The target is a rhodanese-like domain-containing protein from Bacteroidota, possibly a single domain of it.

Target sequence: MDHCEIPRWQMIKSTLNNLSFDDFVKGCQSDSESVCLDVRTKEEYDGWHLPSAINLNYLSNTLADDLEKLSKNKTHYVYCRTSRRSLRICQLLKNMGFKKVFHLEDGVKDHIGG

Starting nanobody (VHH): QVQLVESGGGLVQAGGSLRLSCVVSGSISNYIRMGWYRQAPGKQRELVAAIQSNGIPAYVDSVKGRFTISKDNAKKTVYLQMNSLKPEDTADYFCNLVILRELLEKVWGQGTQVTVSS

Here is the predicted structure of the unmutated complex.
């Protein structure tokens, strides 16, 4: 008897507020009180990033400390290149008690460099 | 205690140019980025341009090719050169500084008005 399992990333994604690129960009660029997080590497960020974004590298040794500096009552928008790193950060922020967290579905890979 | 003071706003005809300046007082050695936002009457304050502490700029699509953000670290000043101005650019323009030390902090200036007449 074969068992069908839903991939773990699909389960995580289903619990998040996923936005299209246009809705994500509109939200973070028109809300000056929100925080837009680019969780890619510094090198990726320096090459191109959404103008409103700050970089908190997913792979950083200081990632947990940096996330603790964020205000849980502010809206956070989180993206990476393809969505895998950002999915995990969004789940972590949700578990930390952040009230409004938005995830960029499919990342920025199709939008880099215009 | 960081303070931001904008200047350079005014009235200009469509197609004209203005250069905004933002002078920073206090210590900024550990900031992440600076930027310019604008707020038109009845609208939300929206991003226009940002510049990383290492000098790399980024722009929203509506101003690309027309506006240039730059900085002078020695003078602790960020600039916004606005060319080919349109009536749609009419707004209060606010300087912004982002610091990540013990907390993520956004520091705002008081704004400078830009009015573009047709």
């Amino acid at each position: 008897m074969d068992h069908c399992e839903i991939p773990r990333w699909q389960m995580i994604k289903s619990t998040l507020n996923n936005l299209s690129f246009d809705d994500f960009v509109k939200g973070c660029q028109s809300d000056s009180e929100s925080v837009c997080l680019d969780v890619r590497t510094k090198e990726e960020y320096d090459g191109w990033h959404l103008p409103s974004a700050i970089n908190l590298n997913y792979l950083s040794n200081t990632l947990a400390d940096d996330l603790e500096k964020l205000s849980k009552n502010k809206t956070h928008y989180v993206y990476c290149r393809t969505s895998r790193r950002s999915l995990r950060i969004c789940q972590l922020l949700k578990n930390m008690g952040f009230k409004k967290v938005f995830h960029l579905e499919d990342g920025v890979k199709d939008h880099i460099g215009g | 205690q960081v303070q931001l003071v904008e200047s350079g706003g005014g009235l200009v005809q469509a197609g004209g140019s203005l250069r905004l300046s933002c002078v920073v007082s206090g210590s900024i050695s550990n900031y992440i980025r600076m930027g310019w936002y604008r707020q038109a009457p009845g609208k939300q304050r929206e991003l226009v341009a940002a510049i990383q502490s290492n000098g790399i700029p980024a722009y929203v699509d509506s101003v690309k090719g027309r506006f240039t953000i730059s900085k002078d670290n020695a003078k602790k000043t960020v600039y916004l050169q606005m060319n080919s101005l349109k009536p749609e650019d009419t707004a209060d323009y606010f300087c912004n500084l982002v610091i990540l030390r013990e907390l993520l902090e956004k520091v705002w200036g008081q704004g400078t008005q830009v009015t573009v007449s047709s």

With residues numbered sequentially along each chain, not by an antibody scheme, the target's site includes a polar group (helical K42, Y45 and D46, plus loop residue H49), the P51–A53 loop and the Q29–S34 stretch. It also takes in the target's strand residues V35, I54 and L56, helical D66 and K69, and the adjoining L70.

The nanobody starts with CDR1 against target S52 and I54, CDR2 at the polar group, and CDR3 reaching from target S32 to K69. Its framework meets target Q29, S32, P51 and S52. All structures and binding effects here are computational estimates that experiments would have to confirm.

Each candidate is made from the baseline, the best design so far, and compared with it. Residues belong to the nanobody unless marked as the target's.

## Candidate 1

Q: In CDR3, L100 rests on target D66 and K69, and the R101 backbone hydrogen-bonds to that lysine. L104 lies against target V35, I54 and L70 and pairs backbones with target K69. What does L100Y/R101K/L104D do?

A: It ranks far worse, and the baseline stands. Y100 hydrogen-bonds to target D66, K101 loses the backbone bond, and D104 leaves target I54 and K69 for bonds to target S71 and K74. Placing a carboxylate in a hydrophobic patch is probably costly, though any of the mutations could contribute.

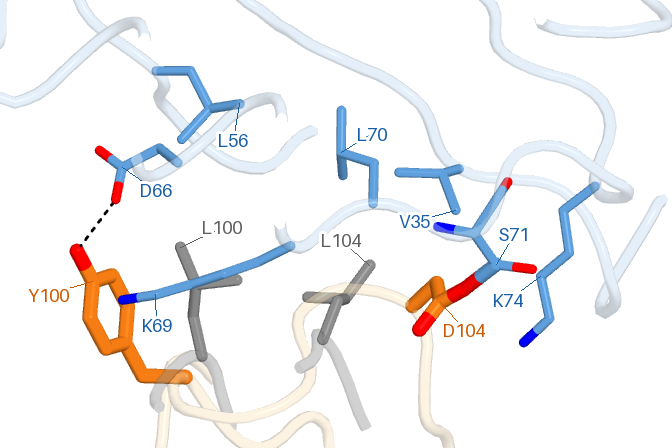
L104D and L100Y beside target V35, D66, K69, L70 and S71, with old side chains gray, new ones orange and target residues blue. Here and below, any dashes link polar atoms that lie close in one sampled model; only those that persist from model to model count as bonds in the text.

## Candidate 2

Q: In CDR2, Q52 hydrogen-bonds to target K42, D46 and H49 and leans on target Y45, while I56 contacts target D46. L104 occupies the hydrophobic patch. How does Q52M/I56F/L104M fare?

A: Predicted binding is far weaker, so the candidate is dropped. The nanobody cannot be placed reliably, leaving no contacts to interpret. One possible cause is that methionine cannot reproduce the hydrogen bonds of Q52.

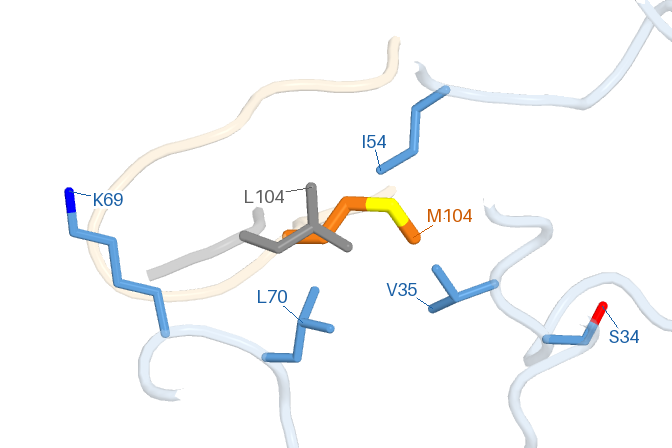
L104M with target V35, I54, K69 and L70.

## Candidate 3

Q: In CDR1, N30 has no lasting contact, I32 touches target I54, and R33 lies against target S52, hydrogen-bonding to its backbone. What follows from N30G/I32L/R33I?

A: The set is predicted to improve binding and enters the baseline. G30 stays uninvolved, L32 keeps target I54, and I33 trades the hydrogen bond for faint contact with target Y45, H49, P51, A53 and I54. Framework L47 also settles against target Q29. This partly nonpolar surface may suit isoleucine better than arginine, but no mutation is isolated.

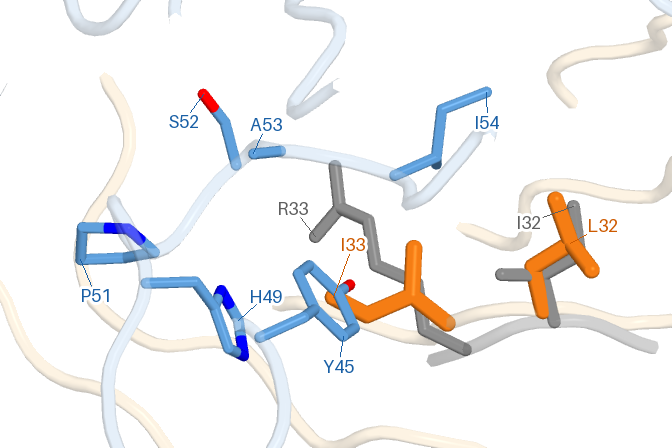
R33I and I32L near target Y45, H49, P51, S52 and I54.

## Candidate 4

Q: L103 in CDR3 presses against target K69. What is the effect of L103A?

A: It ranks better and is carried forward. Alanine only grazes target K69, and no new contact explains the gain. Perhaps the smaller side chain lets the loop sit more comfortably.

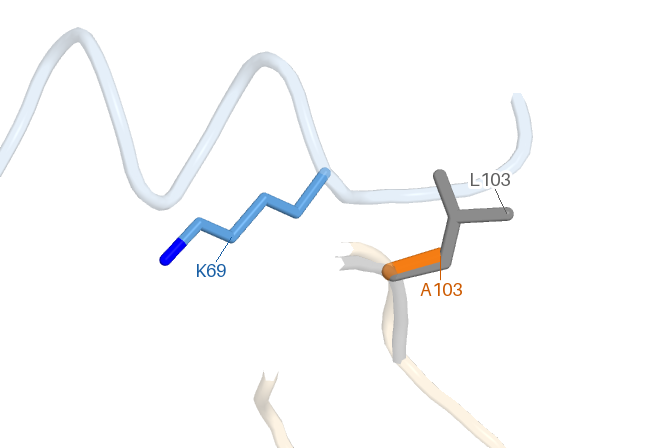
L103A next to target K69.

## Candidate 5

Q: I33 skims the surface around target P51 and I54, and Y59 in CDR2 brushes that proline. L104 contacts target V35, I54, K69 and L70. How does I33V/Y59D/L104V compare?

A: It is predicted to impair binding severely and is discarded. V33 meets target I54, and D59 remains peripheral. V104 keeps the backbone bond but loses target V35, while L100 loses target D66 and R101 its bond to target K69. Valine may be too short to seat CDR3 as leucine does, although the other mutations cloud that reading.

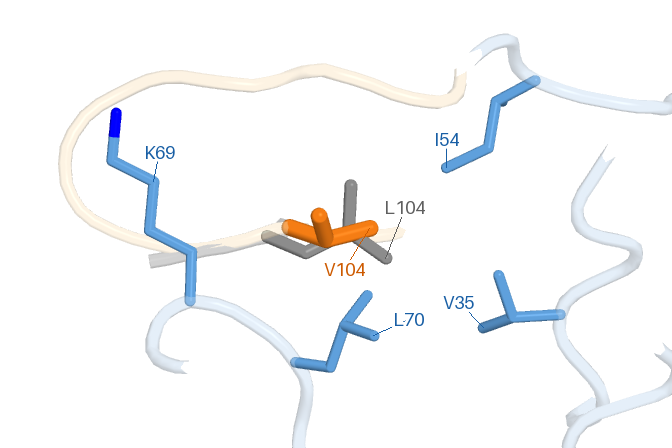
L104V among target V35, I54, K69 and L70.

## Candidate 6

Q: Y31 in CDR1 makes no consistent contact with the target. What does Y31V do?

A: Predicted binding is about the same, and the baseline keeps tyrosine. Valine also finds no regular partner, which suggests that this position contributes little to the interface.

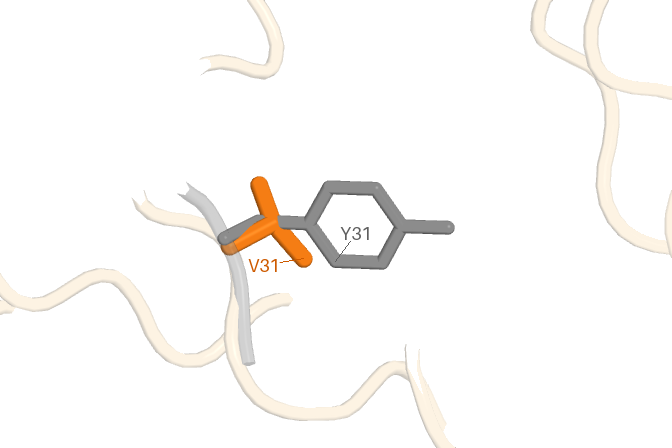
Y31V, with no target residue near enough to draw.

## Candidate 7

Q: N54 in CDR2 lightly touches target K42 and D46. What happens with N54S?

A: The ranking hardly moves, so the mutation is not adopted. The shorter serine has no persistent contact here, and the faint contacts it gives up apparently matter little.

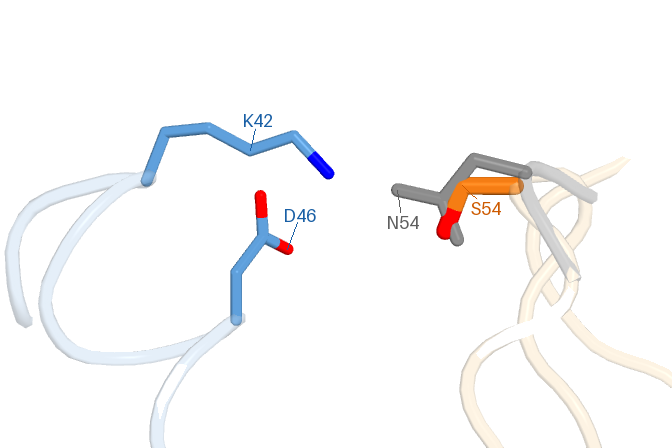
N54S near target K42 and D46.

## Candidate 8

Q: In the current baseline, Q52 hydrogen-bonds to target K42 and H49 and rests on target Y45. N54 brushes target K42 and D46, and E102 in CDR3 grazes target K69. How does Q52N/N54S/E102Y fare?

A: Predicted binding is stronger, making this the new baseline. N52 keeps target Y45 and hydrogen-bonds to target D46 and H49, while S54 bonds to target K42 and D46. Y102 stays marginal, and V98 gains contact with target I54. Since N54S alone is neutral, shortening residue 52 may let the serine reach the helix, though E102Y could also contribute.

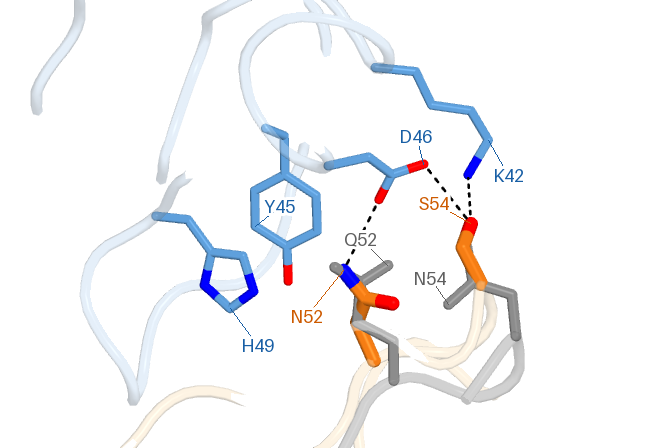
Q52N and N54S with target K42, Y45, D46 and H49.

## Candidate 9

Q: N52 lies against target Y45 and hydrogen-bonds to target D46 and H49. What does N52K do?

A: It ranks far worse, and asparagine stays. Lysine forms a salt bridge with target D46 and retains target Y45 and H49. However, S54 loses its bonds to target K42 and D46, and I56 loses its contact with that aspartate. The long side chain seems to displace its neighbors, costing more than the salt bridge returns.

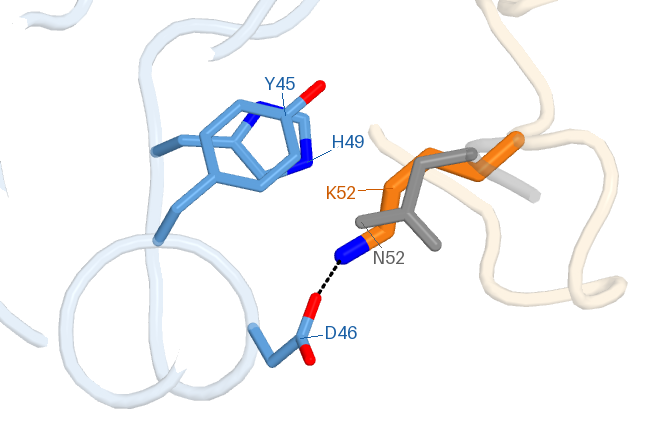
N52K with target Y45, D46 and H49.

## Candidate 10

Q: A50 in CDR2 just reaches target P51, while Y102 and A103 skim target K69. What comes of A50R/Y102H/A103G?

A: Predicted binding is much weaker, leaving the baseline in place. R50 lies against target P51 and bonds to the target S52 backbone, H102 and G103 remain marginal, and V98 loses target I54. The contacts do not clearly explain so large a drop. Crowding by arginine or extra loop flexibility from glycine may be involved.

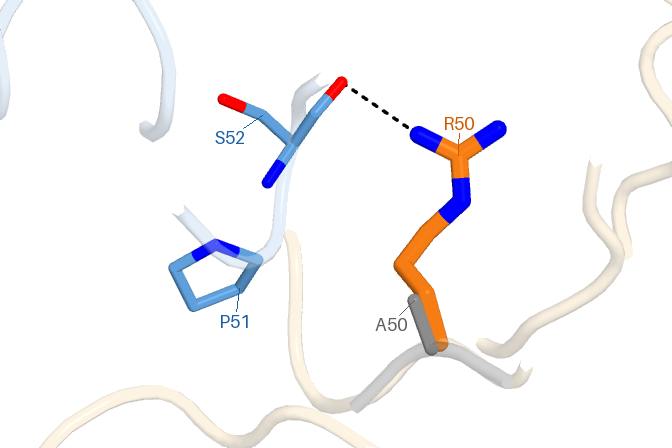
A50R beside target P51 and S52.

## Candidate 11

Q: G30 has no regular partner, S54 hydrogen-bonds to target K42 and D46, and A103 grazes target K69. How does G30N/S54D/A103P rank?

A: It ranks far worse and is set aside. No dependable binding arrangement emerges, so explanations are tentative. D54 could repel target D46, and proline could distort CDR3 beside the backbone bond of L104.

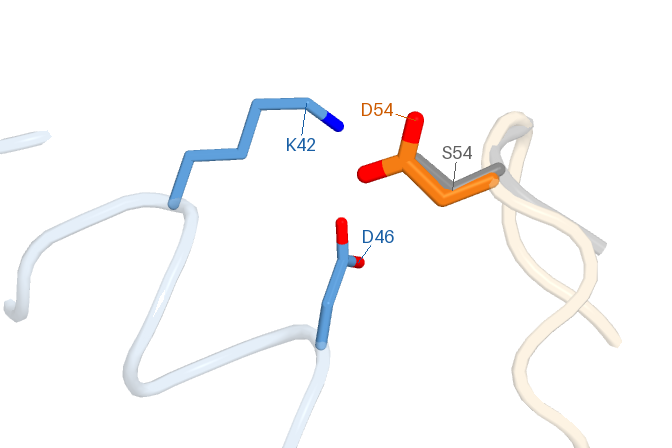
S54D laid onto the earlier design's pose, near target K42 and D46.

## Candidate 12

Q: A50 and Y59 both brush target P51, and L100 rests on target D66 and K69. What is the effect of A50I/Y59L/L100D?

A: The combination is predicted to impair binding greatly and is not kept. I50 meets target P51 and L59 stays peripheral, but D100 disengages. R101 gains a salt bridge to target D66, and Y102 engages target L56 and D66. Meanwhile, L32 and V98 lose target I54, and N52 loses its bond to target D46. Repulsion between D100 and target D66 may drive this rearrangement.

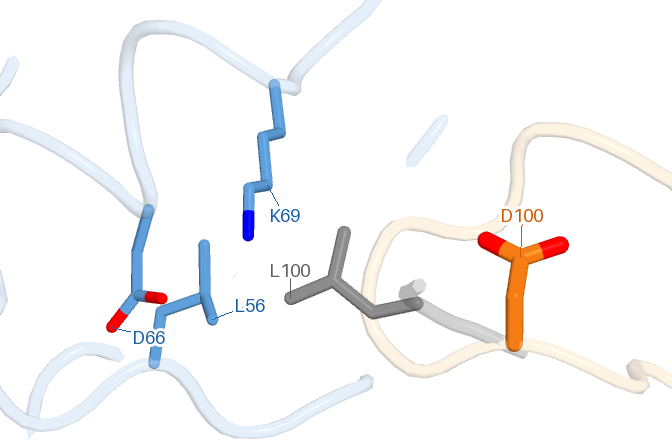
L100D with target L56, D66 and K69.

## Candidate 13

Q: N52 engages target Y45, D46 and H49. The R101 backbone bonds to target K69, which Y102 only grazes. What does N52H/R101E/Y102D do?

A: Predicted binding is far weaker, and the baseline holds. H52 keeps target Y45, but both it and S54 lack the earlier hydrogen bonds. E101 and D102 preserve their predecessors' contacts, and target I54 now meets I33 instead of V98. As with lysine, a poor fit at position 52 may disrupt CDR2, though the added negative charge could matter too.

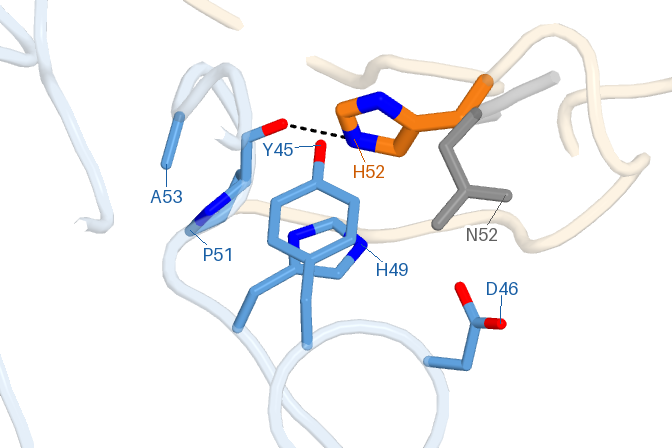
N52H near target Y45, D46 and H49.

## Candidate 14

Q: K106 in CDR3 hydrogen-bonds to the backbone of target S32 and S34. How does K106R compare?

A: It ranks about level with the baseline, which keeps lysine. Arginine makes the same bonds, suggesting that either long, positive donor suits these backbone carbonyls.

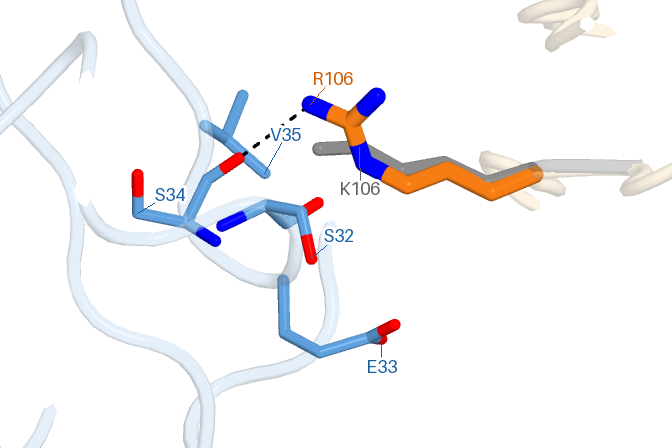
K106R alongside target S32, E33, S34 and V35.

## Candidate 15

Q: L100 contacts target D66 and K69, A103 skims that lysine, and L104 nestles among target V35, I54 and L70. What follows from L100G/A103K/L104S?

A: The candidate ranks far worse and is dropped. Its placement on the target is too uncertain to read. Removing both leucines probably strips CDR3 of much of its nonpolar contact, and K103 might repel target K69.

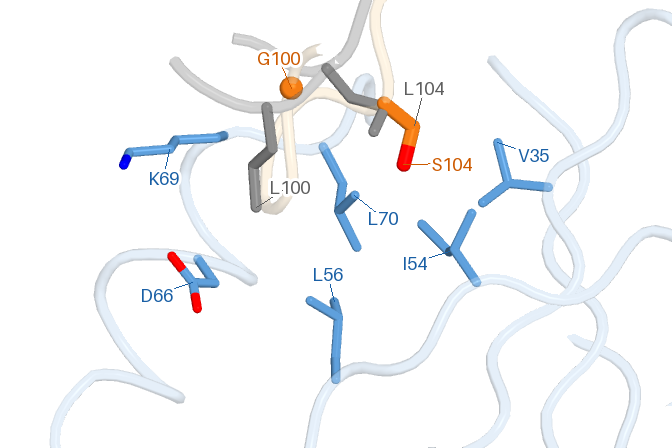
L104S and L100G laid onto the earlier design's pose, with target V35, I54, D66, K69 and L70.

## Candidate 16

Q: A103 brushes target K69, L104 sits in the hydrophobic patch, and K106 bonds to the backbone of target S32 and S34. What happens with A103D/L104D/K106G?

A: These mutations are predicted to impair binding sharply, and none is retained. The modelled complex is unreliable. Plausibly, D104 is a poor match for the patch, while glycine removes the side chain that bonds to the target loop.

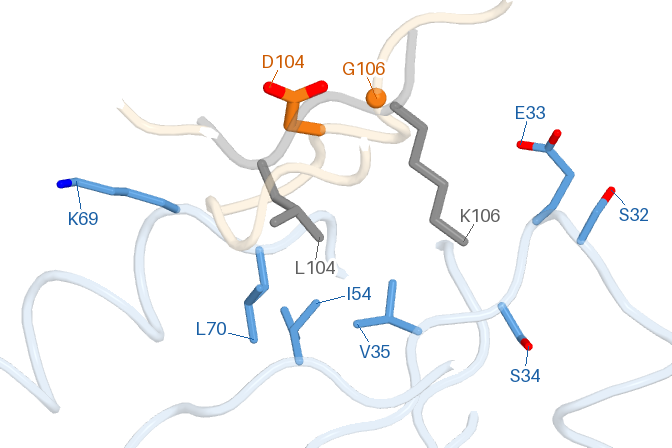
L104D and K106G laid onto the earlier design's pose, with target S32, S34, V35, I54 and L70.

## The resulting design

Candidate 8 is the overall best. It carries N30G/I32L/R33I/Q52N/N54S/E102Y/L103A, ranks far better than the starting nanobody and has a confidently predicted interface.

Final sequence: QVQLVESGGGLVQAGGSLRLSCVVSGSISGYLIMGWYRQAPGKQRELVAAINSSGIPAYVDSVKGRFTISKDNAKKTVYLQMNSLKPEDTADYFCNLVILRYALEKVWGQGTQVTVSS

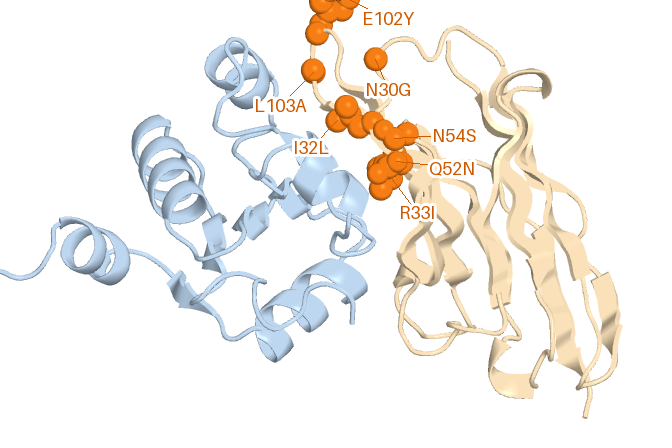
The whole final complex, with the target pale blue, the nanobody pale orange and side chains that differ from the start as orange spheres.

## What this target wants

In CDR3, the predictions favor leucine at 104, against target V35, I54 and L70, and at 100, against target D66 and K69. Every candidate replacing either ranks far worse, although each also carries other mutations. The backbones of R101 and L104 hold target K69. Position 103 does better with alanine than leucine, and 106 accepts lysine or arginine.

In CDR2, they favor the short polar pair N52 and S54, which together hydrogen-bond to target K42, D46 and H49. Around these, the best design places nonpolar L32 and V98 on target I54, with I33 nearby. Framework Y37, R45 and W108 meet target S32, and L47 meets target Q29, P51 and S52.

The clearest thing to avoid is lysine at 52. Combined mutations also argue, less directly, against methionine or histidine there, aspartate at 54, 100 or 104, and larger residues at 50. On this surface, the predictions favor preserving the existing network over adding a salt bridge at its expense.